User: The target is a YcxB-like protein from Veillonella, possibly a single domain of it: MTKKEAMERFSSGNVQQSIEIHRWVQWIGRILGVLGCVLLVRYMPSEWAARLWYYLLLLCILWWLHGLGESIAFICEKGLVLKRSPLSFGEYFHRLFNGDEYYVFVDYEHIIGFTEAWRELQAMNQHGGIYVIPLDIQLVSYKDKMAMMDAIHRNSSN

The starting design is an 85-residue minibinder: MLSRFSPNYEEEYLEYKRKVDSMSPAEAFFEILFDNKDYIEDFLEVLEAAKEIESPREAILIILWYFFFGFFLFRSFLYYYRRRQ

This is the structural model for those sequences.
Amino acid sequence: MTKKEAMERFSSGNVQQSIEIHRWVQWIGRILGVLGCVLLVRYMPSEWAARLWYYLLLLCILWWLHGLGESIAFICEKGLVLKRSPLSFGEYFHRLFNGDEYYVFVDYEHIIGFTEAWRELQAMNQHGGIYVIPLDIQLVSYKDKMAMMDAIHRNSSN
Amino acid sequence: MLSRFSPNYEEEYLEYKRKVDSMSPAEAFFEILFDNKDYIEDFLEVLEAAKEIESPREAILIILWYFFFGFFLFRSFLYYYRRRQ
């Protein structure tokens, strides 16, 4: 999801910062993905039925490589836009191809804090109940994690 | 982790901020790896098991299938699913 799409989809105000996984992790992933592709081609079987499985895995790796630089969170004027974790095999594959449907907006007023070592965000709903958003932000740089906490801190004193 | 409703929130926030600001880029990167060492250890176990496979084709397919669909990418679901039990 781009900055423009996030602003259009959510009543979040202007996007102040886009957050992605650590740059070094992205490049390690790219190197490993390219190596995986080379090995699949090098050892491609001649039997057409077995070759179909290699083609499927190759396409999955290429699609995953395409998504490595995707923004997974946005620091906005009114809150955070966050990409949530999949909760099942079905959601894992659905998110791989329909990732834009997995972004959620949480107003700063409703954010309680990050729990379980950055694996969850606790928030309040509009009825006062507490709910948990599962997250995949463990591989985000600590500076970007701090930027999210700074945004929450600045808007908490309101 | 930090809760903004904690009585010690301001002190904890400032302490965490000082910690993050004092880290070098290399220190910060290795801390990310250390925080995720369980995934790395699980992948190394798969590599060790794959050594016993005689066919390079089968070994590569199993390693890549596990990497792409296994512990590294799927582990968040297993973590959250267990928390719901």
């Amino acid at each position: 999801m781009t900055k423009k799409e996030a602003m259009e989809r959510f009543s979040s105000g202007n996007v102040q910062q886009s957050i992605e996984i650590h740059r070094w992790v992205q490049w390690i992933g790219r190197i490993l993905g390219v190596l995986g592709c080379v090995l699949l081609v090098r050892y491609m079987p001649s039997e057409w039925a077995a070759r179909l499985w290699y083609y499927l895995l190759l396409l999955c790796i290429l699609w995953w490589l395409h998504g490595l630089g995707e923004s997974i969170a946005f620091i906005c004027e009114k809150g955070l836009v966050l990409k949530r974790s999949p909760l099942s095999f079905g959601e894992y594959f659905h998110r791989l191809f329909n990732g834009d449907e997995y972004y959620v907006f949480v107003d700063y007023e409703h954010i309680i804090g990050f729990t379980e070592a950055w694996r969850e965000l606790q928030a309040m709903n509009q009825h006062g109940g507490i709910y948990v958003i599962p997250l995949d932000i463990q591989l985000v740089s600590y500076k970007d994690k701090m930027a999210m906490m700074d945004a929450i801190h600045r808007n908490s004193s309101n | 982790m930090l809760s903004r409703f904690s009585p010690n929130y301001e002190e904890e926030y400032l302490e965490y901020k000082r910690k993050v600001d004092s880290m070098s880029p290399a220190e910060a990167f290795f801390e990310i790896l250390f925080d995720n060492k369980d995934y790395i250890e699980d992948f190394l176990e798969v590599l060790e098991a794959a050594k016993e496979i005689e066919s390079p084709r089968e070994a590569i397919l199993i390693i890549l299938w596990y990497f792409f669909f296994g512990f590294f990418l799927f582990r968040s679901f297993l973590y959250y699913y267990r928390r719901r039990q």

Where do they meet?

Model: The binder's N-terminal loop runs beside the target strand at Ile112, and helix 1 lies against target Trp118, Met146 and His153. Helix 2 meets target Trp24 and Tyr142. Helix 3 follows a hydrophobic surface including target Leu40, Leu57 and Trp64, then ends near target Glu116, Arg119 and Asp136. All structures and binding effects here are computed estimates, with no experiment to confirm them.

User: What does F69I do in the binder's helix 3?

Model: Predicted binding is unchanged. Binder Phe69 touches target Phe93, whereas isoleucine finds no lasting partner. Binder Phe74 picks up target Tyr92, which may compensate. The starting sequence remains the best design so far.

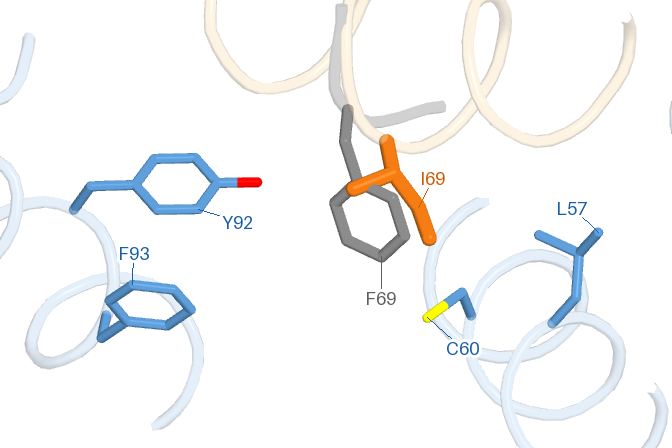
F69I near target Tyr92 and Phe93, with the old side chain gray, the new one orange and target residues blue. Only one of the repeated predictions is pictured each time, with dashes for its possible hydrogen bonds; a bond that most other predictions lack is treated as absent in the text.

User: And R57S with F68M, in the same helix?

Model: This mutant performs about the same in silico and is not kept. Serine gives up the arginine's contact and hydrogen bond with target Tyr43, but retains the backbone bond to target Tyr54. Methionine still reaches target Cys60, Ile61 and Trp64, losing Leu57, so a flexible hydrophobic chain seems an adequate substitute for the ring.

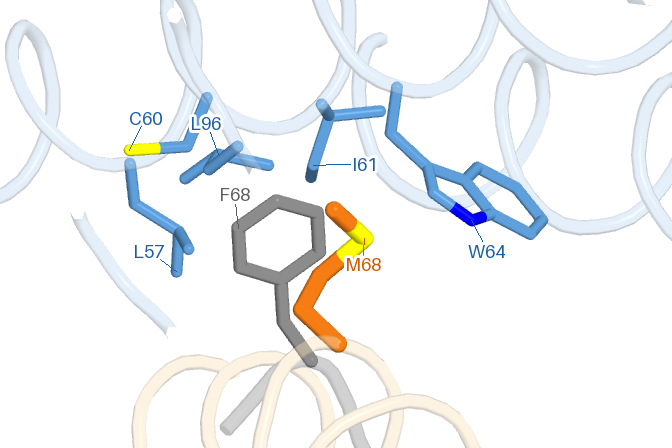
F68M beside target Leu57, Cys60, Ile61 and Trp64.

User: How about L64Q with F74A?

Model: The pair leaves predicted binding where it is, and is set aside. Binder Leu64 rests against target Gly36, Leu40 and Leu57. Glutamine loses Leu57 but hydrogen-bonds to the Gly36 backbone, perhaps offsetting the cost of a polar group there. Neither residue at binder position 74 holds a consistent contact.

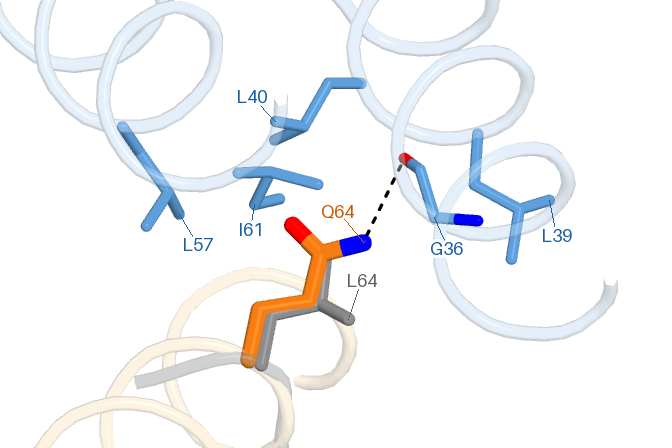
L64Q among target Gly36, Leu40 and Leu57.

User: What happens with F5P in the N-terminal loop?

Model: No change in binding is predicted, so Phe5 stays. Proline loses the ring's contacts with target Ile112 and Met124, and binder Arg4 loses backbone hydrogen bonds to target Glu109 and Ile112. New contacts in helix 3 may balance this.

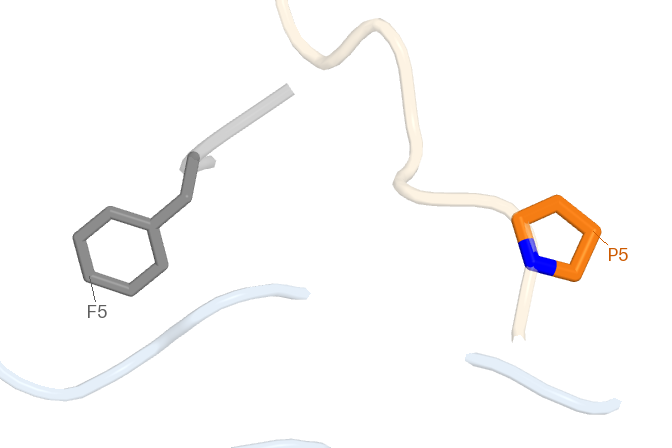
F5P, with the old binder overlaid on the new pose.

User: And its neighbor, R4V?

Model: Again, predicted binding is unchanged and the mutation is dropped. Valine cannot make the arginine's hydrogen bonds to the backbone of target Glu109 and Ile111. It still touches target Ile112 and pairs with it backbone to backbone, which may matter more than the long side chain.

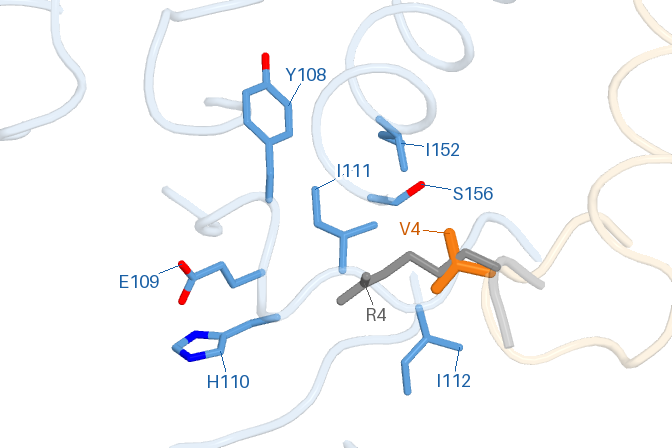
R4V near target Glu109, Ile111, Ile112 and Ser156.

User: What does L64Y do?

Model: It matches the best design so far in silico, without replacing it. Tyrosine leaves target Leu40 and Leu57, stays by Gly36, and reaches Leu32, hydrogen-bonding to its backbone. Other helix 3 contacts shift too, suggesting the larger ring is accommodated by some rearrangement.

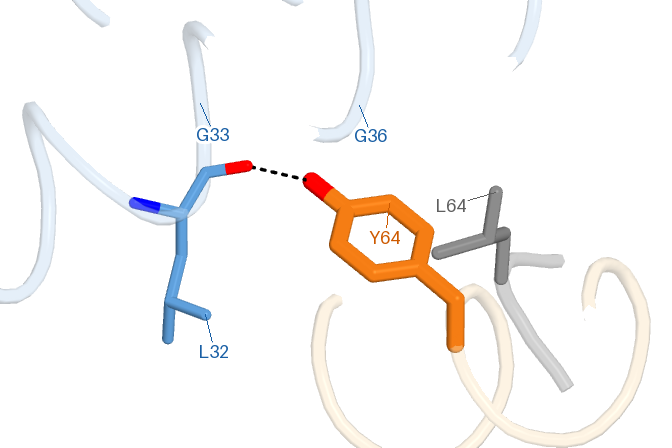
L64Y near target Leu32 and Gly36, with the old binder overlaid on the new pose.

User: What about E31Q in helix 2?

Model: This mutation is predicted to boost binding and is carried forward. Both side chains lie against target Tyr142, but binder Ile32 now joins in, and binder Arg57 gains contact with target Tyr54. A neutral amide may sit more comfortably by the aromatic ring than a carboxylate, though the contacts don't establish that.

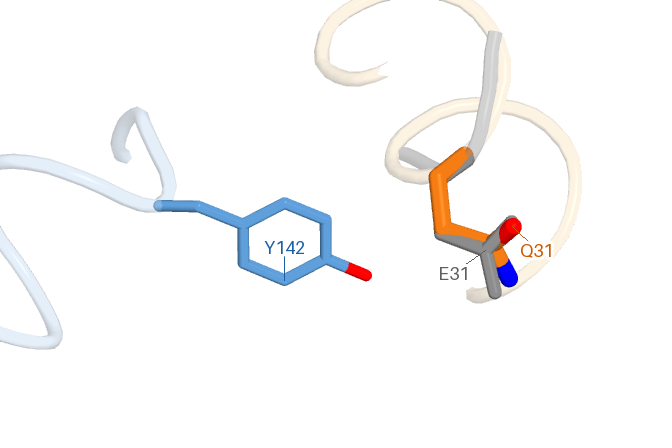
E31Q beside target Tyr142.

User: With Gln31 in place, how does F68L fare?

Model: Predicted binding holds level, and Phe68 stays. Leucine keeps target Trp64, trades Gly33 and Ile61 for Leu57, and makes a backbone hydrogen bond to target Tyr92. As with methionine, hydrophobic bulk seems sufficient here.

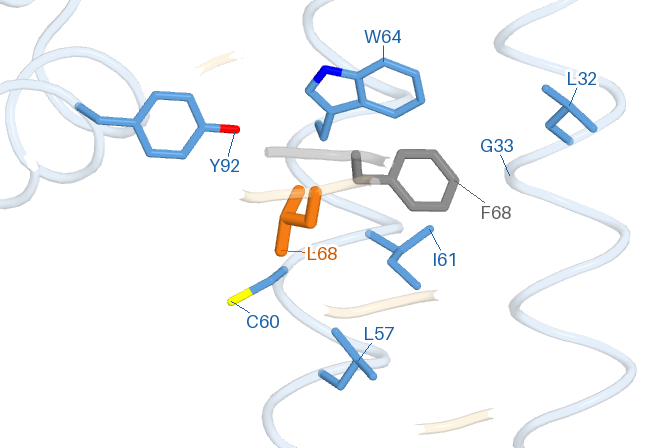
F68L among target Gly33, Leu57, Ile61, Trp64 and Tyr92.

User: And L73M, further along helix 3?

Model: It makes no appreciable difference in silico and is not adopted. Binder Leu73 touches target Tyr92, while methionine has no persistent contact, so that interaction probably contributes little.

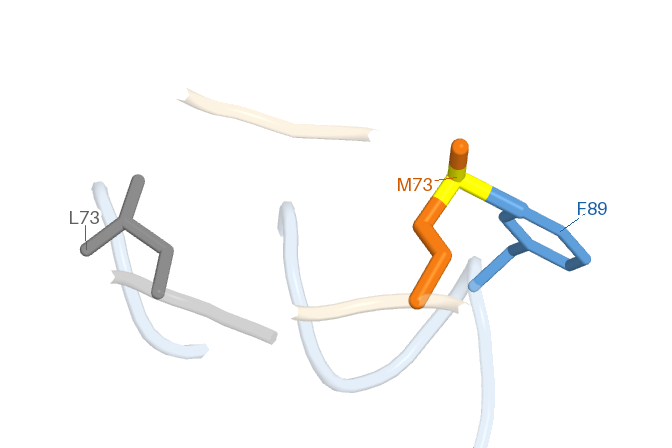
L73M near target Phe89, with the old binder overlaid on the new pose.

User: What does Y16F do in helix 1?

Model: The mutant outperforms in silico and becomes the best design so far. Binder Tyr16 contacts target Trp118, Met146 and Met149. Phenylalanine keeps those and adds Tyr142 and Lys145. Removing the hydroxyl plausibly lets the ring settle better into this largely nonpolar pocket.

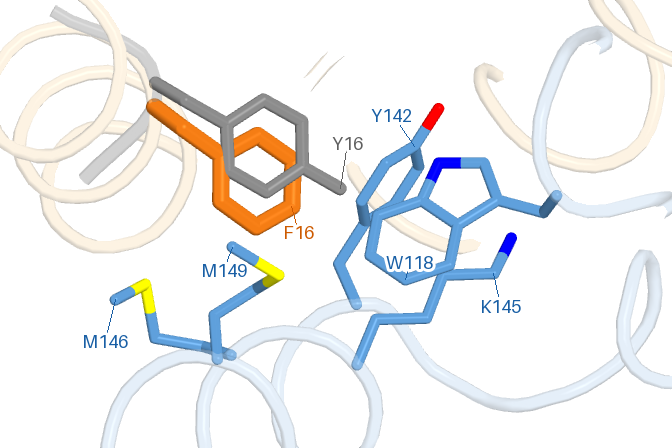
Y16F among target Trp118, Tyr142, Lys145, Met146 and Met149.

User: And F16E at that position?

Model: Predicted binding is reduced, so Phe16 stays. Glutamate only grazes target Met146 and loses the ring's other partners. A new salt bridge from binder Lys17 to target Asp150 does not make up the difference. The pocket appears to suit a nonpolar ring much better than a charge.

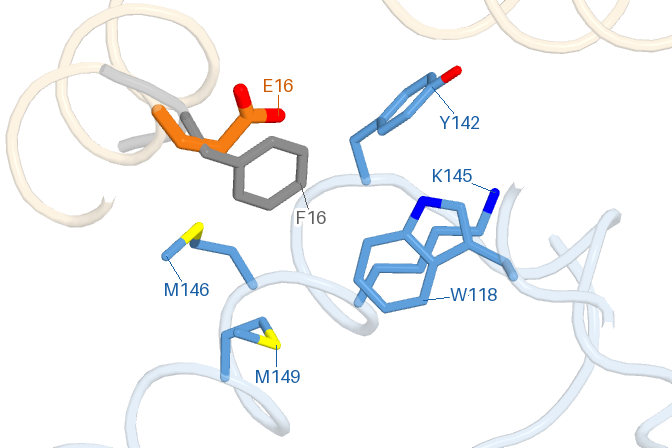
F16E near target Trp118, Tyr142, Met146 and Met149.

User: What about P56L at the start of helix 3?

Model: Its predicted effect is neutral, and proline is retained. Both residues rest against target Tyr43, so the longer side chain finds nothing new.

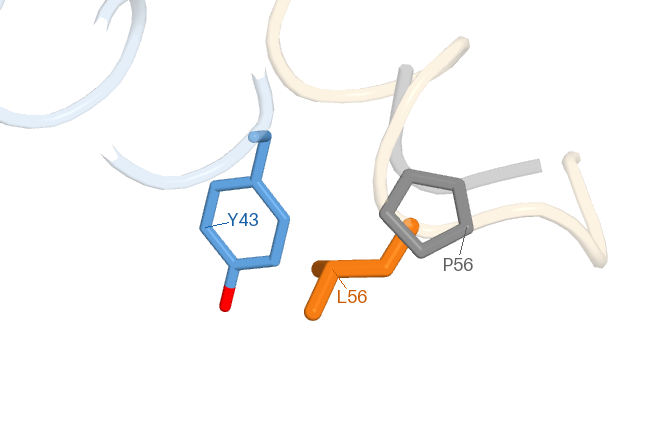
P56L beside target Tyr43.

User: And Y80Q near that helix's other end?

Model: Predicted binding is improved, and Gln80 joins the best design so far. Glutamine preserves the tyrosine's hydrogen bond to the backbone of target Arg119 and its contact with Pro134, while releasing Leu87 and Glu120. Binder Phe72 also gains target Gln138. A slimmer side chain making the same bond may let the helix seat better.

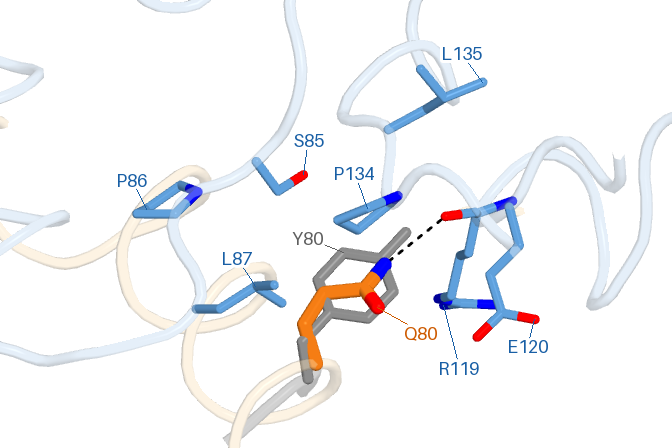
Y80Q among target Leu87, Arg119, Glu120 and Pro134.

User: How do A26F and R83K do together?

Model: They leave predicted binding unaltered, and neither is kept. In helix 2, phenylalanine turns the alanine's marginal contact with target Trp24 into a fuller one. In helix 3, lysine preserves the arginine's salt bridges to target Glu116 and Glu120, so either positive residue seems to serve.

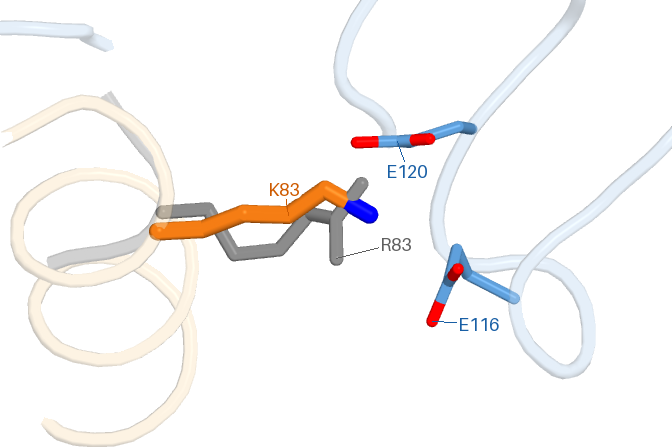
R83K beside target Glu116 and Glu120.

User: What happens with L64K?

Model: This mutant underperforms in silico and is discarded. Binder Leu64 here contacts target Leu40, Leu57 and Ile61, while lysine holds no stable contact. Since glutamine and tyrosine are tolerated, the likely problem is a charge facing this hydrophobic surface.

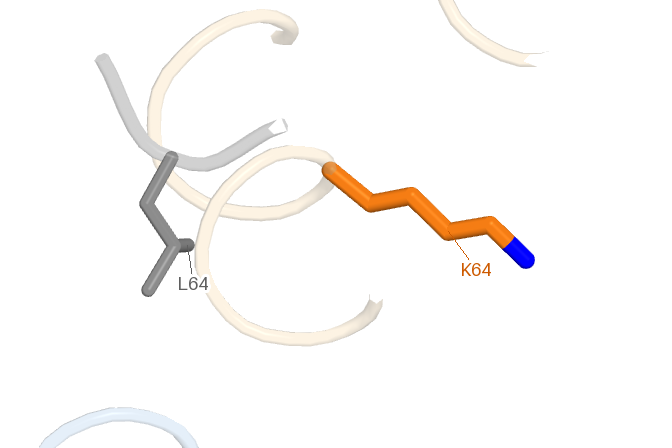
L64K, with the old binder overlaid on the new pose.

User: And A28I with F29K in helix 2?

Model: The pair is predicted to diminish binding and is dropped. Binder Ala28 only brushes target Tyr142, while isoleucine reaches Ser141 and Lys143. Lysine keeps the phenylalanine's contact with target Trp24 but loses His22, and binder Ile32 loses target Leu139 and Tyr142. Helix 2 may sit less snugly, but neither mutation can be singled out.

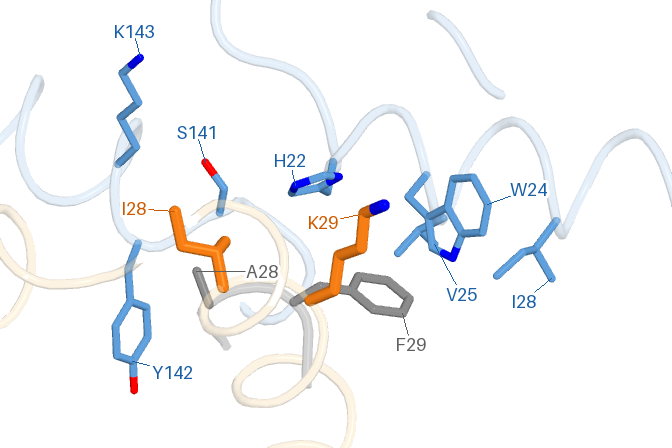
A28I and F29K near target His22, Trp24, Ser141, Tyr142 and Lys143.

User: What about A28D with S76N?

Model: This combination outperforms the best design so far in silico and replaces it. Unlike alanine, binder Asp28 lies against target Ser141 and Tyr142 and hydrogen-bonds to the backbone of Tyr142 and Lys143. Carboxylates are well suited to exposed backbone amides at the start of a helix. In helix 3, Asn76 keeps the serine's hydrogen bond to target Asp136 and adds Gln138. Either mutation, or both, could account for the gain.

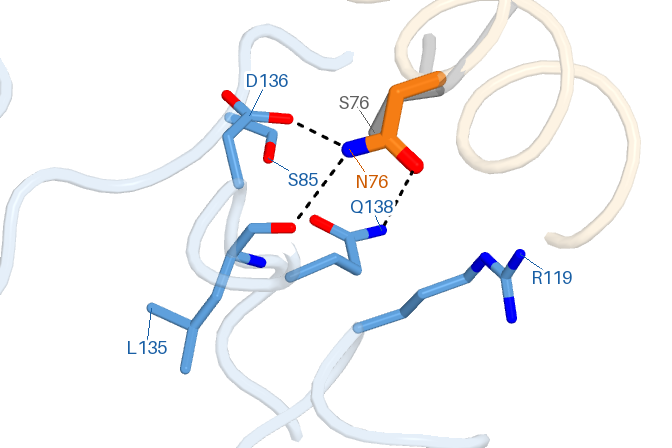
S76N near target Asp136 and Gln138.

User: And Q80I?

Model: Predicted binding is reduced, so Gln80 stays. Isoleucine touches target Leu87 and Pro134, but its side chain cannot hydrogen-bond to the Arg119 backbone as glutamine and tyrosine do. Binder Phe72 also loses target Gln138 and Leu139. The position seems to need a hydrogen-bond donor.

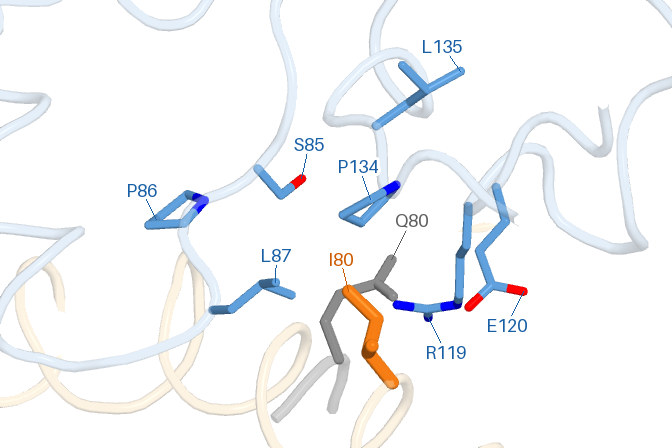
Q80I among target Leu87, Arg119 and Pro134.

User: Which design is best overall?

Model: The one carrying Y16F, A28D, E31Q, S76N and Y80Q. It far outperforms the start in silico, and its interface is predicted with confidence.

Its sequence is: MLSRFSPNYEEEYLEFKRKVDSMSPAEDFFQILFDNKDYIEDFLEVLEAAKEIESPREAILIILWYFFFGFFLFRNFLYQYRRRQ

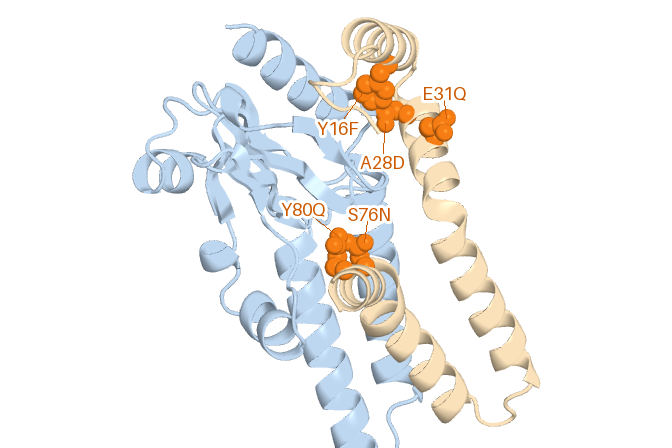
The final complex, with the target pale blue, the binder pale orange and the mutated side chains as orange spheres.

User: So what does this target want from a binder?

Model: The predictions favor a nonpolar ring at binder position 16, against target Trp118, Tyr142 and Met146, and neutral glutamine at 31 beside Tyr142. At 80 they favor a slim hydrogen-bond donor for the target's Arg119 backbone. Binder Asp28 and Asn76 are favored as a pair, bonding to the target backbone at Tyr142 and Lys143 and to Asp136 and Gln138, respectively.

Along helix 3, the modelled interface is more forgiving: an uncharged residue at 64, a hydrophobic one at 68, and a positive one at 83 for target Glu116 and Glu120. The substitutions tried at binder positions 4, 5, 56, 69 and 73 matter little. The predictions argue against glutamate at 16, lysine at 64, isoleucine at 80, and the combination of Ile28 with Lys29.